# A minibinder against the loops and strands of a DUF2846 protein

This site asks a binder to do two kinds of chemistry at close quarters. Hydrophobic side chains need covering, yet beside them lie charges and backbone groups that are costly to bury without a partner. The target is a DUF2846 domain-containing protein from Flavobacteriales, and the binder is a 69-residue helical miniprotein. Every structure and outcome here comes from a prediction of the interface, and none from experiment.

Target sequence: MRNVKKLIFFTSLLLLLTSCASTKQYVKFAGAQSNSETKAQIYVLRPSSFGSAIKMNIYQDDKIIGKLGPNSYLSWDVDASIGEFRIISVAENSDILTIKPVAGKTYYIKQKVKLGVVIARTELELIGKIEAEEMLRRLKKPKSNYAE

Starting binder: SELVERLLDYFVEEFAEIAFEAVEEENGGKGRPKTRLEREAFREMLRDALAANPQFRAFLEALARALQQ

Folding the sequences together gives this model.
């Protein structure tokens, strides 16, 4: 029974890794927005094509922002007045990044997707503007969020 | 088919439990999805990925046929 479960798990994992995602529902990065007196801007970037069939929910606290697929990013604004909030990515594990938003500031988060036991794991890392903009030129944004 | 959907739900539940147990064992539970909402989000992700895989769908359909004989 343990060996049968491991075989099914391994086979399913291999099959999931071979899928490709369509790009028709996405747009390219056109540059960061201008500064705002009241809002901070958030980017979450998934720069790898690994796990093409896998989209992971991204949350701001308890609110779903969208699903993040391979070679893509999400972006949104946050009122700086809300105080400290959490960005959460969920896979087999959950990872959390806490942000204290400053009006006019842009925050760039890299999502790493790693091979899990069943499917995938996630890790969030705050990165700098230069590194982020290099990635963003290669990435795409979904035309609409799935969970709005 | 209703049986195929029930088989999909069965495998999603079994695979999710394996994944959660592995995270628990590796880090003493650190990084485990903490809330029912987070755990359901993972099950949804897994279900969508498995359902989108044509080889897995074919496996479920074959299994469903075998169970009905």
């Amino acid at each position: 029974m343990r060996n049968v479960k491991k075989l099914i798990f391994f086979t399913s994992l291999l099959l999931l890794l071979t899928s490709c995602a369509s790009t028709k529902q996405y747009v390219k990065f056109a540059g960061a927005q201008s500064n705002s007196e009241t809002k901070a801007q958030i980017y979450v970037l998934r720069p790898s094509s690994f796990g093409s069939a896998i989209k992971m929910n991204i949350y701001q606290d308890d609110k779903i922002i969208g699903k993040l697929g391979p070679n893509s990013y999400l972006s949104w604004d946050v009122d700086a007045s809300i105080g400290e909030f959490r960005i959460i990515s969920v896979a087999e594990n959950s990872d959390i990044l806490t942000i204290k938003p400053v009006a006019g500031k842009t925050y760039y988060i890299k999502q790493k997707v790693k091979l899990g036991v069943v499917i995938a794991r996630t890790e969030l890392e705050l990165i700098g503007k230069i590194e982020a903009e290099e990635m963003l030129r290669r990435l795409k944004k979904p035309k609409s969020n799935y969970a709005e | 088919s209703e049986l195929v959907e029930r088989l999909l739900d069965y495998f999603v539940e079994e695979f999710a439990e394996i994944a959660f147990e592995a995270v628990e064992e590796e880090n003493g539970g650190k990084g485990r999805p903490k809330t029912r909402l987070e755990r359901e989000a993972f099950r949804e992700m897994l279900r969508d990925a498995l359902a989108a895989n044509p080889q897995f769908r074919a496996f479920l359909e074959a299994l469903a046929r075998a169970l009905q004989q």

The binder's first two helices flank the target's V118 and I119, and helix 2 continues across neighbouring strands. Each variant is compared with the reference, the best design so far, which at first is the starting binder. Substitutions always refer to the binder.

## The faces of helices 1 and 2

In this model, V23I+F42L leaves binding about where it was. Binder F42 lies against target A91, E92 and I119, whereas the smaller leucine meets V118 and I119. The isoleucine at 23 trades target N93 for V117 and V118. The pose shifts and binder F15 and I18 lose target V118, so the new packing seems only to replace the old.

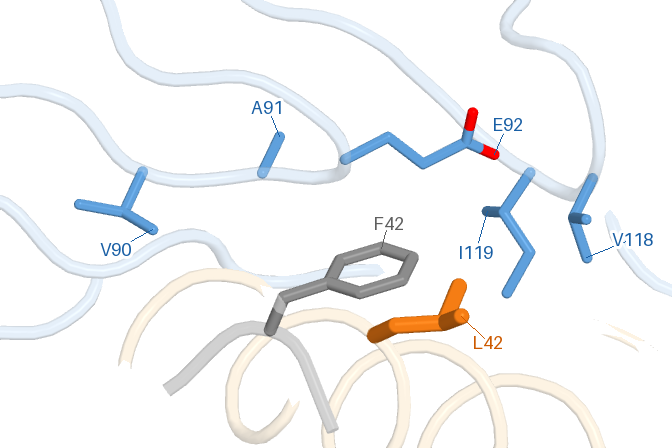
F42L near target A91, E92, V118 and I119, with the old side chain gray, the new one orange and the target blue. The close-ups each come from a single predicted structure, whose polar contacts are dashed; the discussion ignores those that don't recur across predictions.

With V23A+E44M, the predicted result is weaker binding. Binder V23 rests on target E92 and N93, but alanine hardly reaches E92. Methionine gives up binder E44's salt bridge to target K67 and finds no steady partner. Either loss could be responsible.

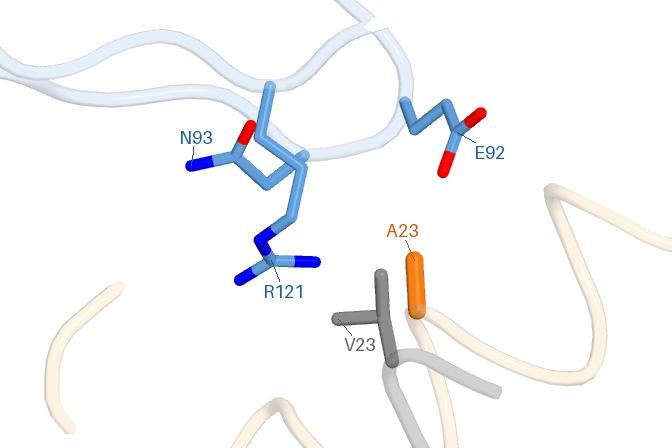
V23A beside target E92, N93 and R121.

I read E14I+E38L as a large loss in predicted binding. Binder E14 has no steady contact, while E38 packs against target V90 and hydrogen-bonds to S94, a bond leucine cannot make. That makes position 38 the suspect, but the variant has no reliable pose and the substitutions are not separated.

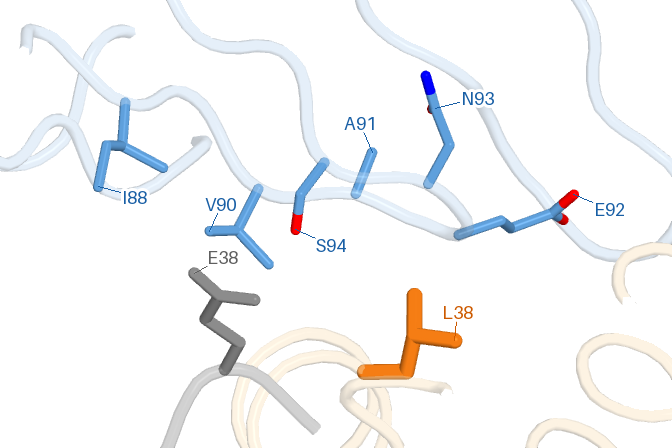
E38L near target V90 and S94, with the variant laid onto the earlier design's pose.

F15M is likely a wash in the model. Phenylalanine touches target I8 and V118, and methionine keeps only V118. A flexible hydrophobic chain apparently serves as well as the ring.

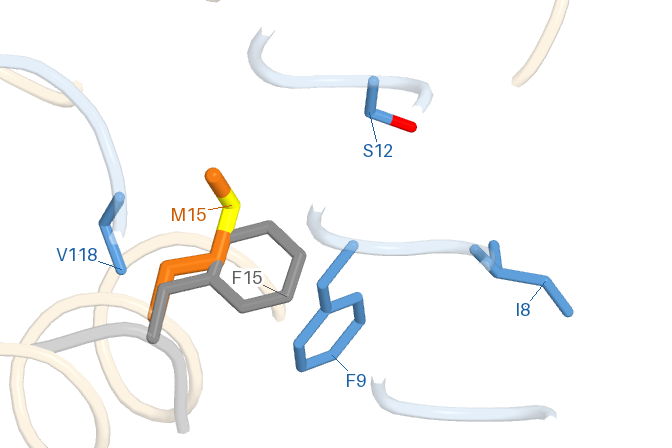
F15M among target I8, F9, S12 and V118.

For M45F, predicted binding moves down. Binder M45 fits against target I54, M56 and A91, and with phenylalanine the model cannot place the binder with confidence. A rigid ring may be too bulky for a space that methionine can bend into.

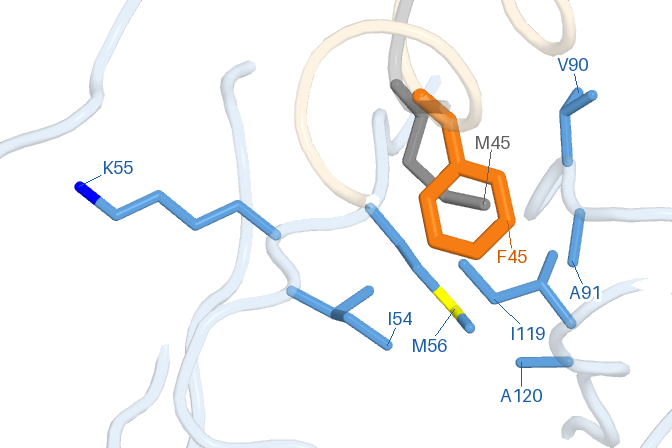
M45F near target I54, K55, M56 and A91.

## Around the hydrophobic patch

F15L+A41Y appears to leave the modelled binding no better or worse. Leucine keeps target I8 and V118 and adds S12, while tyrosine packs against target Y59, which alanine only grazes. In the binder's loop, G31 and P33 let go and K34 hydrogen-bonds to the target backbone at A91 and E92. The same kind of loop exchange accompanies V23A+E44M, so it is no sign of improvement in itself.

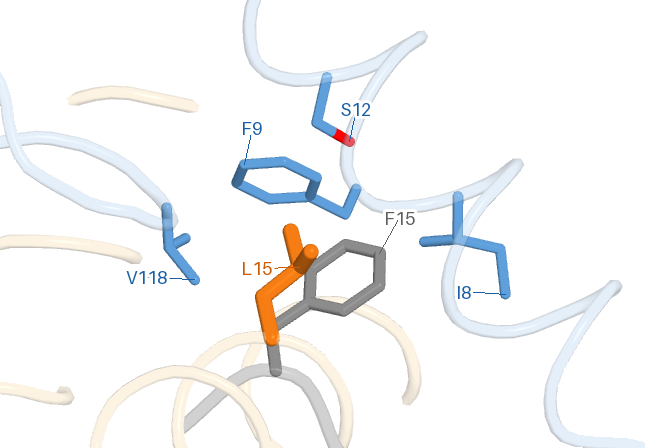
F15L with target I8, F9, S12 and V118.

Making E44R+A49L has no net effect on predicted binding. Arginine loses the salt bridge to target K67, as expected when two positive charges meet. Leucine at 49 packs against target A53, I54 and I119, where alanine makes scant contact. The gain may offset the loss, or both may be minor.

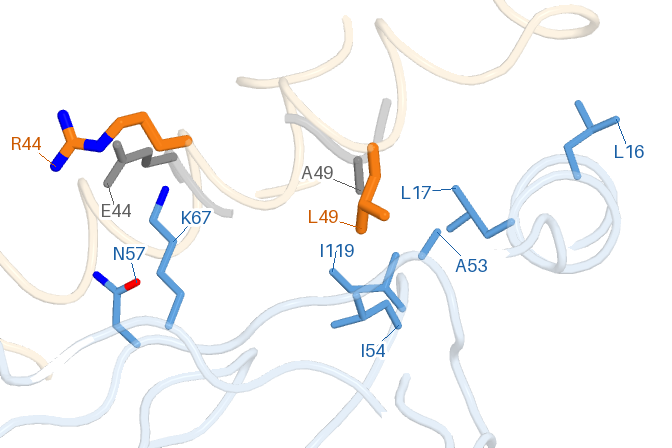
E44R and A49L near target A53, I54, K67 and I119.

As I see it, A19Q+V23L costs a great deal of predicted binding. Binder A19 sits against target E92 and V118, with V23 a helical turn away on E92 and N93. Both side chains grow and no dependable pose remains, which suggests crowding.

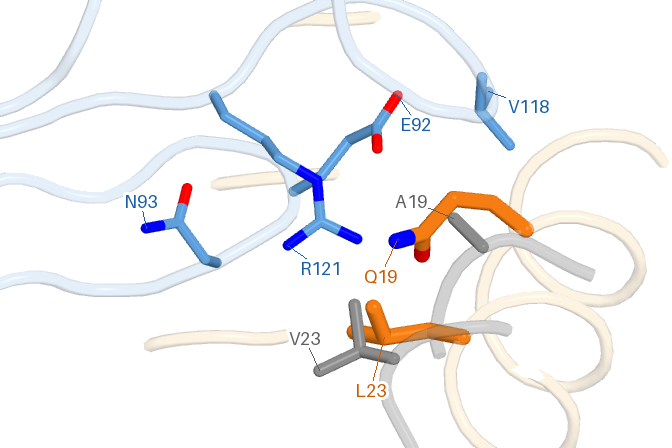
A19Q and V23L facing target E92, N93, V118 and R121.

V23L alone is probably neutral for modelled binding. Leucine keeps target N93 and exchanges E92 for R121. Since this is tolerated, the preceding loss points to A19Q, alone or in combination. Position 19 seems to have little room for a long polar chain.

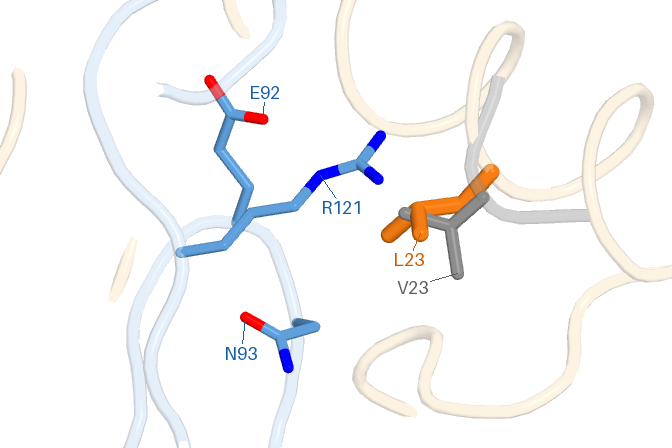
V23L beside target E92, N93 and R121.

For F20Y+N53S, the prediction is again level. Binder F20 only brushes target E92, and tyrosine makes no lasting contact. Serine replaces binder N53's packing on target L15 with a hydrogen bond to S19. Both positions look peripheral.

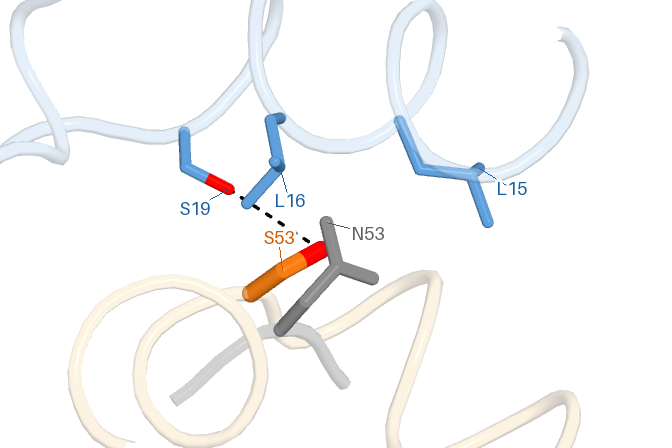
N53S near target L15, L16 and S19.

## Along helix 2

In this model, L46Q makes the binder worse at binding. Binder L46 covers target V118 and I119, and with glutamine the pose becomes uncertain. The likely cost is a polar amide placed against side chains that offer it no hydrogen bonds.

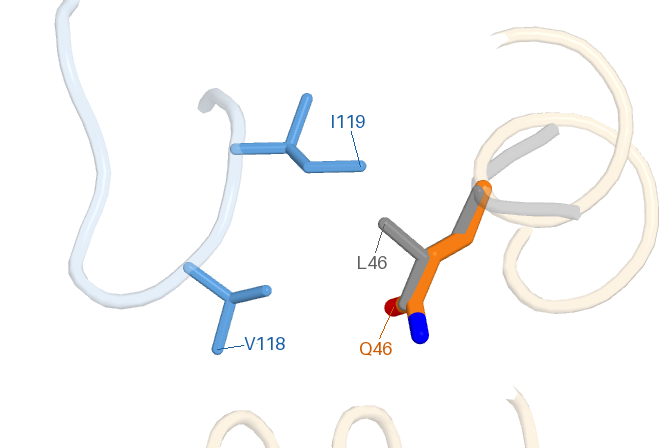
L46Q facing target V118 and I119.

Introducing L37R enhances predicted binding. Leucine has no steady contact, but arginine lies along target Y59, hydrogen-bonds to the backbone of D61 and D62, and forms a salt bridge with D62. A long, positive side chain plausibly suits this acidic loop. Binder K34 also takes over from G31 and P33 again. This variant becomes the reference, and L37R is carried forward.

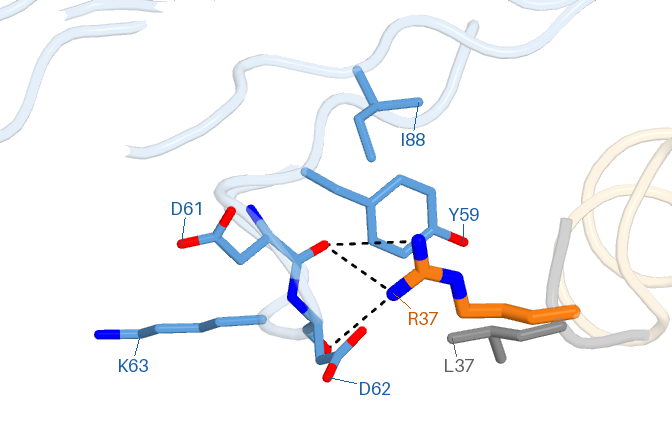
L37R near target Y59, D61 and D62.

To my eye, A19K+L46D is a severe loss in computed binding. Both substitutions put charge where hydrophobic residues sit, at 19 against target E92 and V118 and at 46 beside I119. No credible pose emerges. Burying charge is a reasonable explanation, consistent with the glutamine variants, though the blame cannot be divided.

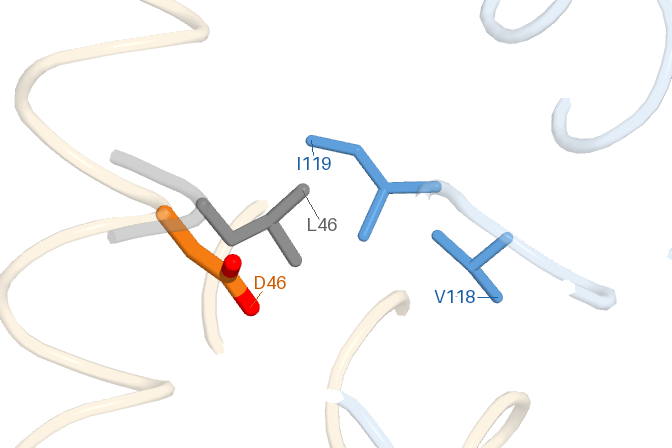
L46D by target V118 and I119, with the variant laid onto the earlier design's pose.

R32E+A41T is likely a setback for predicted binding. Glutamate loses binder R32's packing on target I96, and binder K34 loses part of its hold on the target's A91–N93 loop. Threonine keeps alanine's contact with target N57, adds Y59 and V90, and hydrogen-bonds to Y59. The loop losses may outweigh these additions, but neither substitution is tested alone.

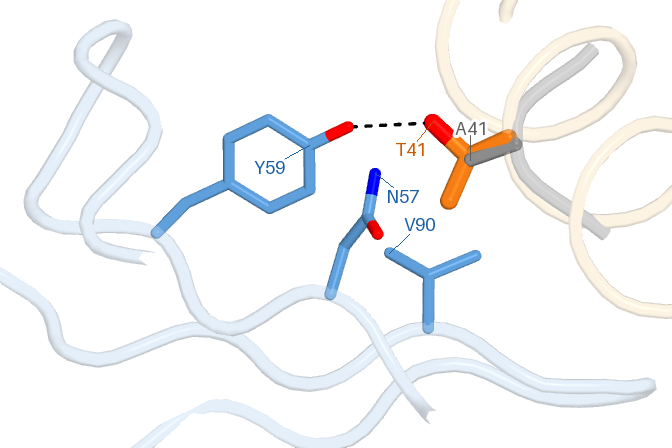
A41T against target N57, Y59 and V90.

## Contacts with the target's helix, strands and loops

For F15L+Q55N, predicted binding holds steady. In this reference binder F15 touches target I8, F9 and V118, and leucine retains only V118. The shorter asparagine loses binder Q55's contact with target L15. These contacts with the target's N-terminal helix appear to count for little.

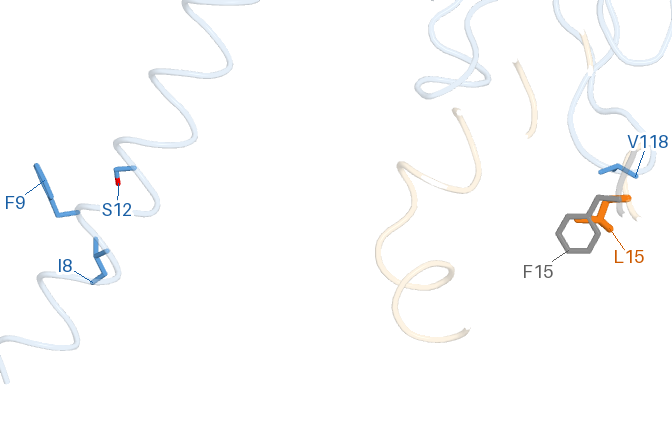
F15L near target I8, F9, S12 and V118.

E13D+R37A seems to leave the modelled binding essentially unchanged. Neither acid at 13 has a steady target contact. Alanine at 37 gives up arginine's hydrogen bonds and salt bridge and only skims target Y59. The contacts do not explain why this costs so little, and it warns against crediting the earlier gain to the salt bridge. The reference keeps R37.

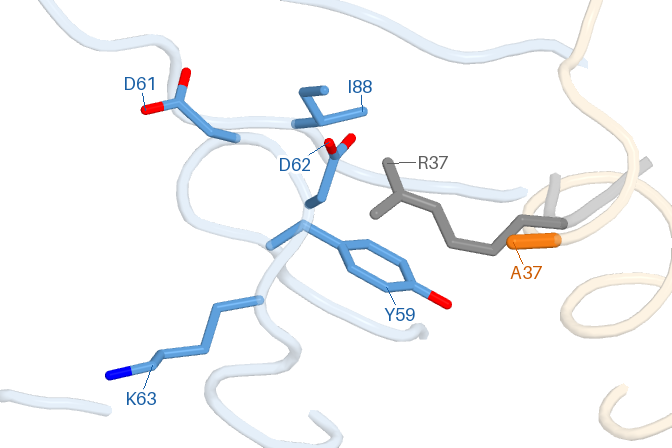
R37A near target Y59, D61 and D62.

The substitution E38R impairs predicted binding. Glutamate packs against target V90, whereas arginine makes only glancing contact with V90, E92 and S94. The pose shifts, and binder I18, A19 and A22 lose target V118, E92 and V117 respectively, despite new contacts nearby. Together with the variant containing E38L, this suggests that glutamate helps seat the binder.

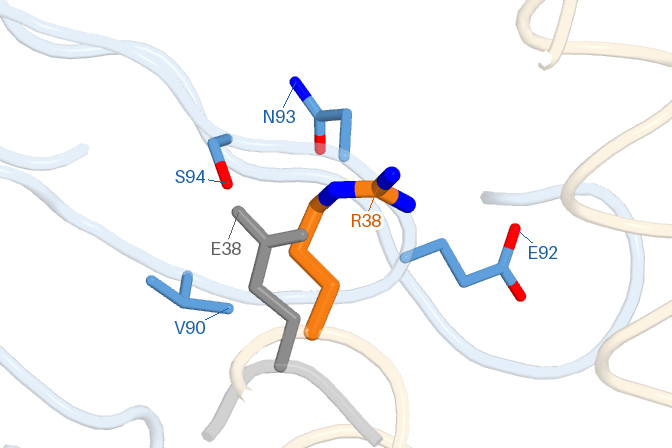
E38R near target V90, E92 and S94, with the old binder laid onto the new pose.

I take A49G as a loss for predicted binding. Alanine's methyl group rests on target A53, which glycine scarcely touches. Glycine also favors helices less, so the cost may lie in packing, in the stability of helix 2, or both.

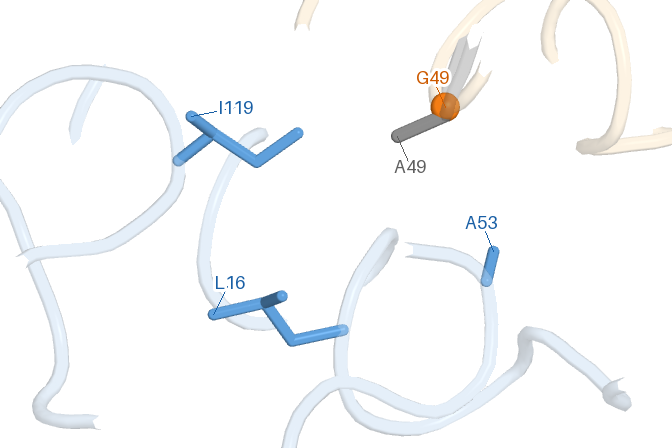
A49G near target L16, A53 and I119.

F15M+M45N is likely a large improvement in modelled binding. Methionine at 15 keeps target V118 and trades I8 and F9 for S12. At 45, asparagine gives up packing on target M56, A91 and I119 but keeps I54 and K55. It also hydrogen-bonds to the backbone of K55 and to N57 and K67, while binder F42 and A49 gain contact with target I54.

A short amide can satisfy polar groups here that neither methionine nor phenylalanine can. F15M was neutral on the starting binder, so M45N is the probable source of the gain, though it is never tested alone. Both substitutions are kept.

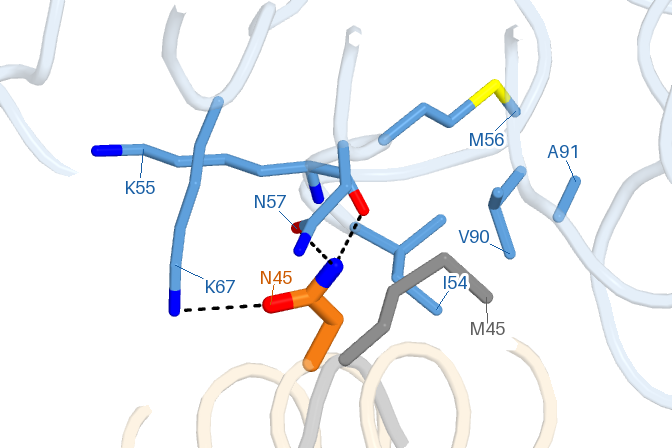
M45N among target I54, K55, M56, N57 and K67.

## What this target wants

The best design carries F15M, L37R and M45N. It has a confidently modelled interface and is predicted to bind far better than the starting binder.

Final binder: SELVERLLDYFVEEMAEIAFEAVEEENGGKGRPKTRREREAFRENLRDALAANPQFRAFLEALARALQQ

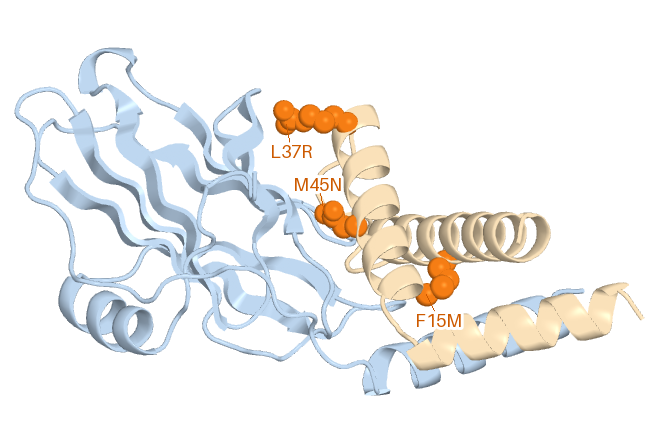
The final complex, with the target pale blue, the binder pale orange and the side chains changed from the start as orange spheres.

The predictions favor hydrophobic cover for the target's I54, V118 and I119, supplied by binder positions 15, 18, 19, 42, 46 and 49. They favor a small alanine at 19, leucine at 46 and at least a methyl group at 49. Positions 15 and 23 accept several medium or large hydrophobic residues.

Along the target's strands, the predictions favor polar residues with partners in reach. These are asparagine at binder position 45, facing target K55, N57 and K67, and glutamate at 38, by V90 and S94. Arginine at 37, near target Y59 and D61, is favored over leucine, although alanine does about as well. Binder R32, K34 and E44 are reasonable to keep, on less direct evidence.

The substitutions to avoid, on these predictions, are long polar or charged side chains at 19, polar or charged ones at 46, phenylalanine at 45, glycine at 49, and arginine or possibly leucine at 38. Added contacts alone do not reliably raise predicted binding, and their chemistry has to suit the surface they meet.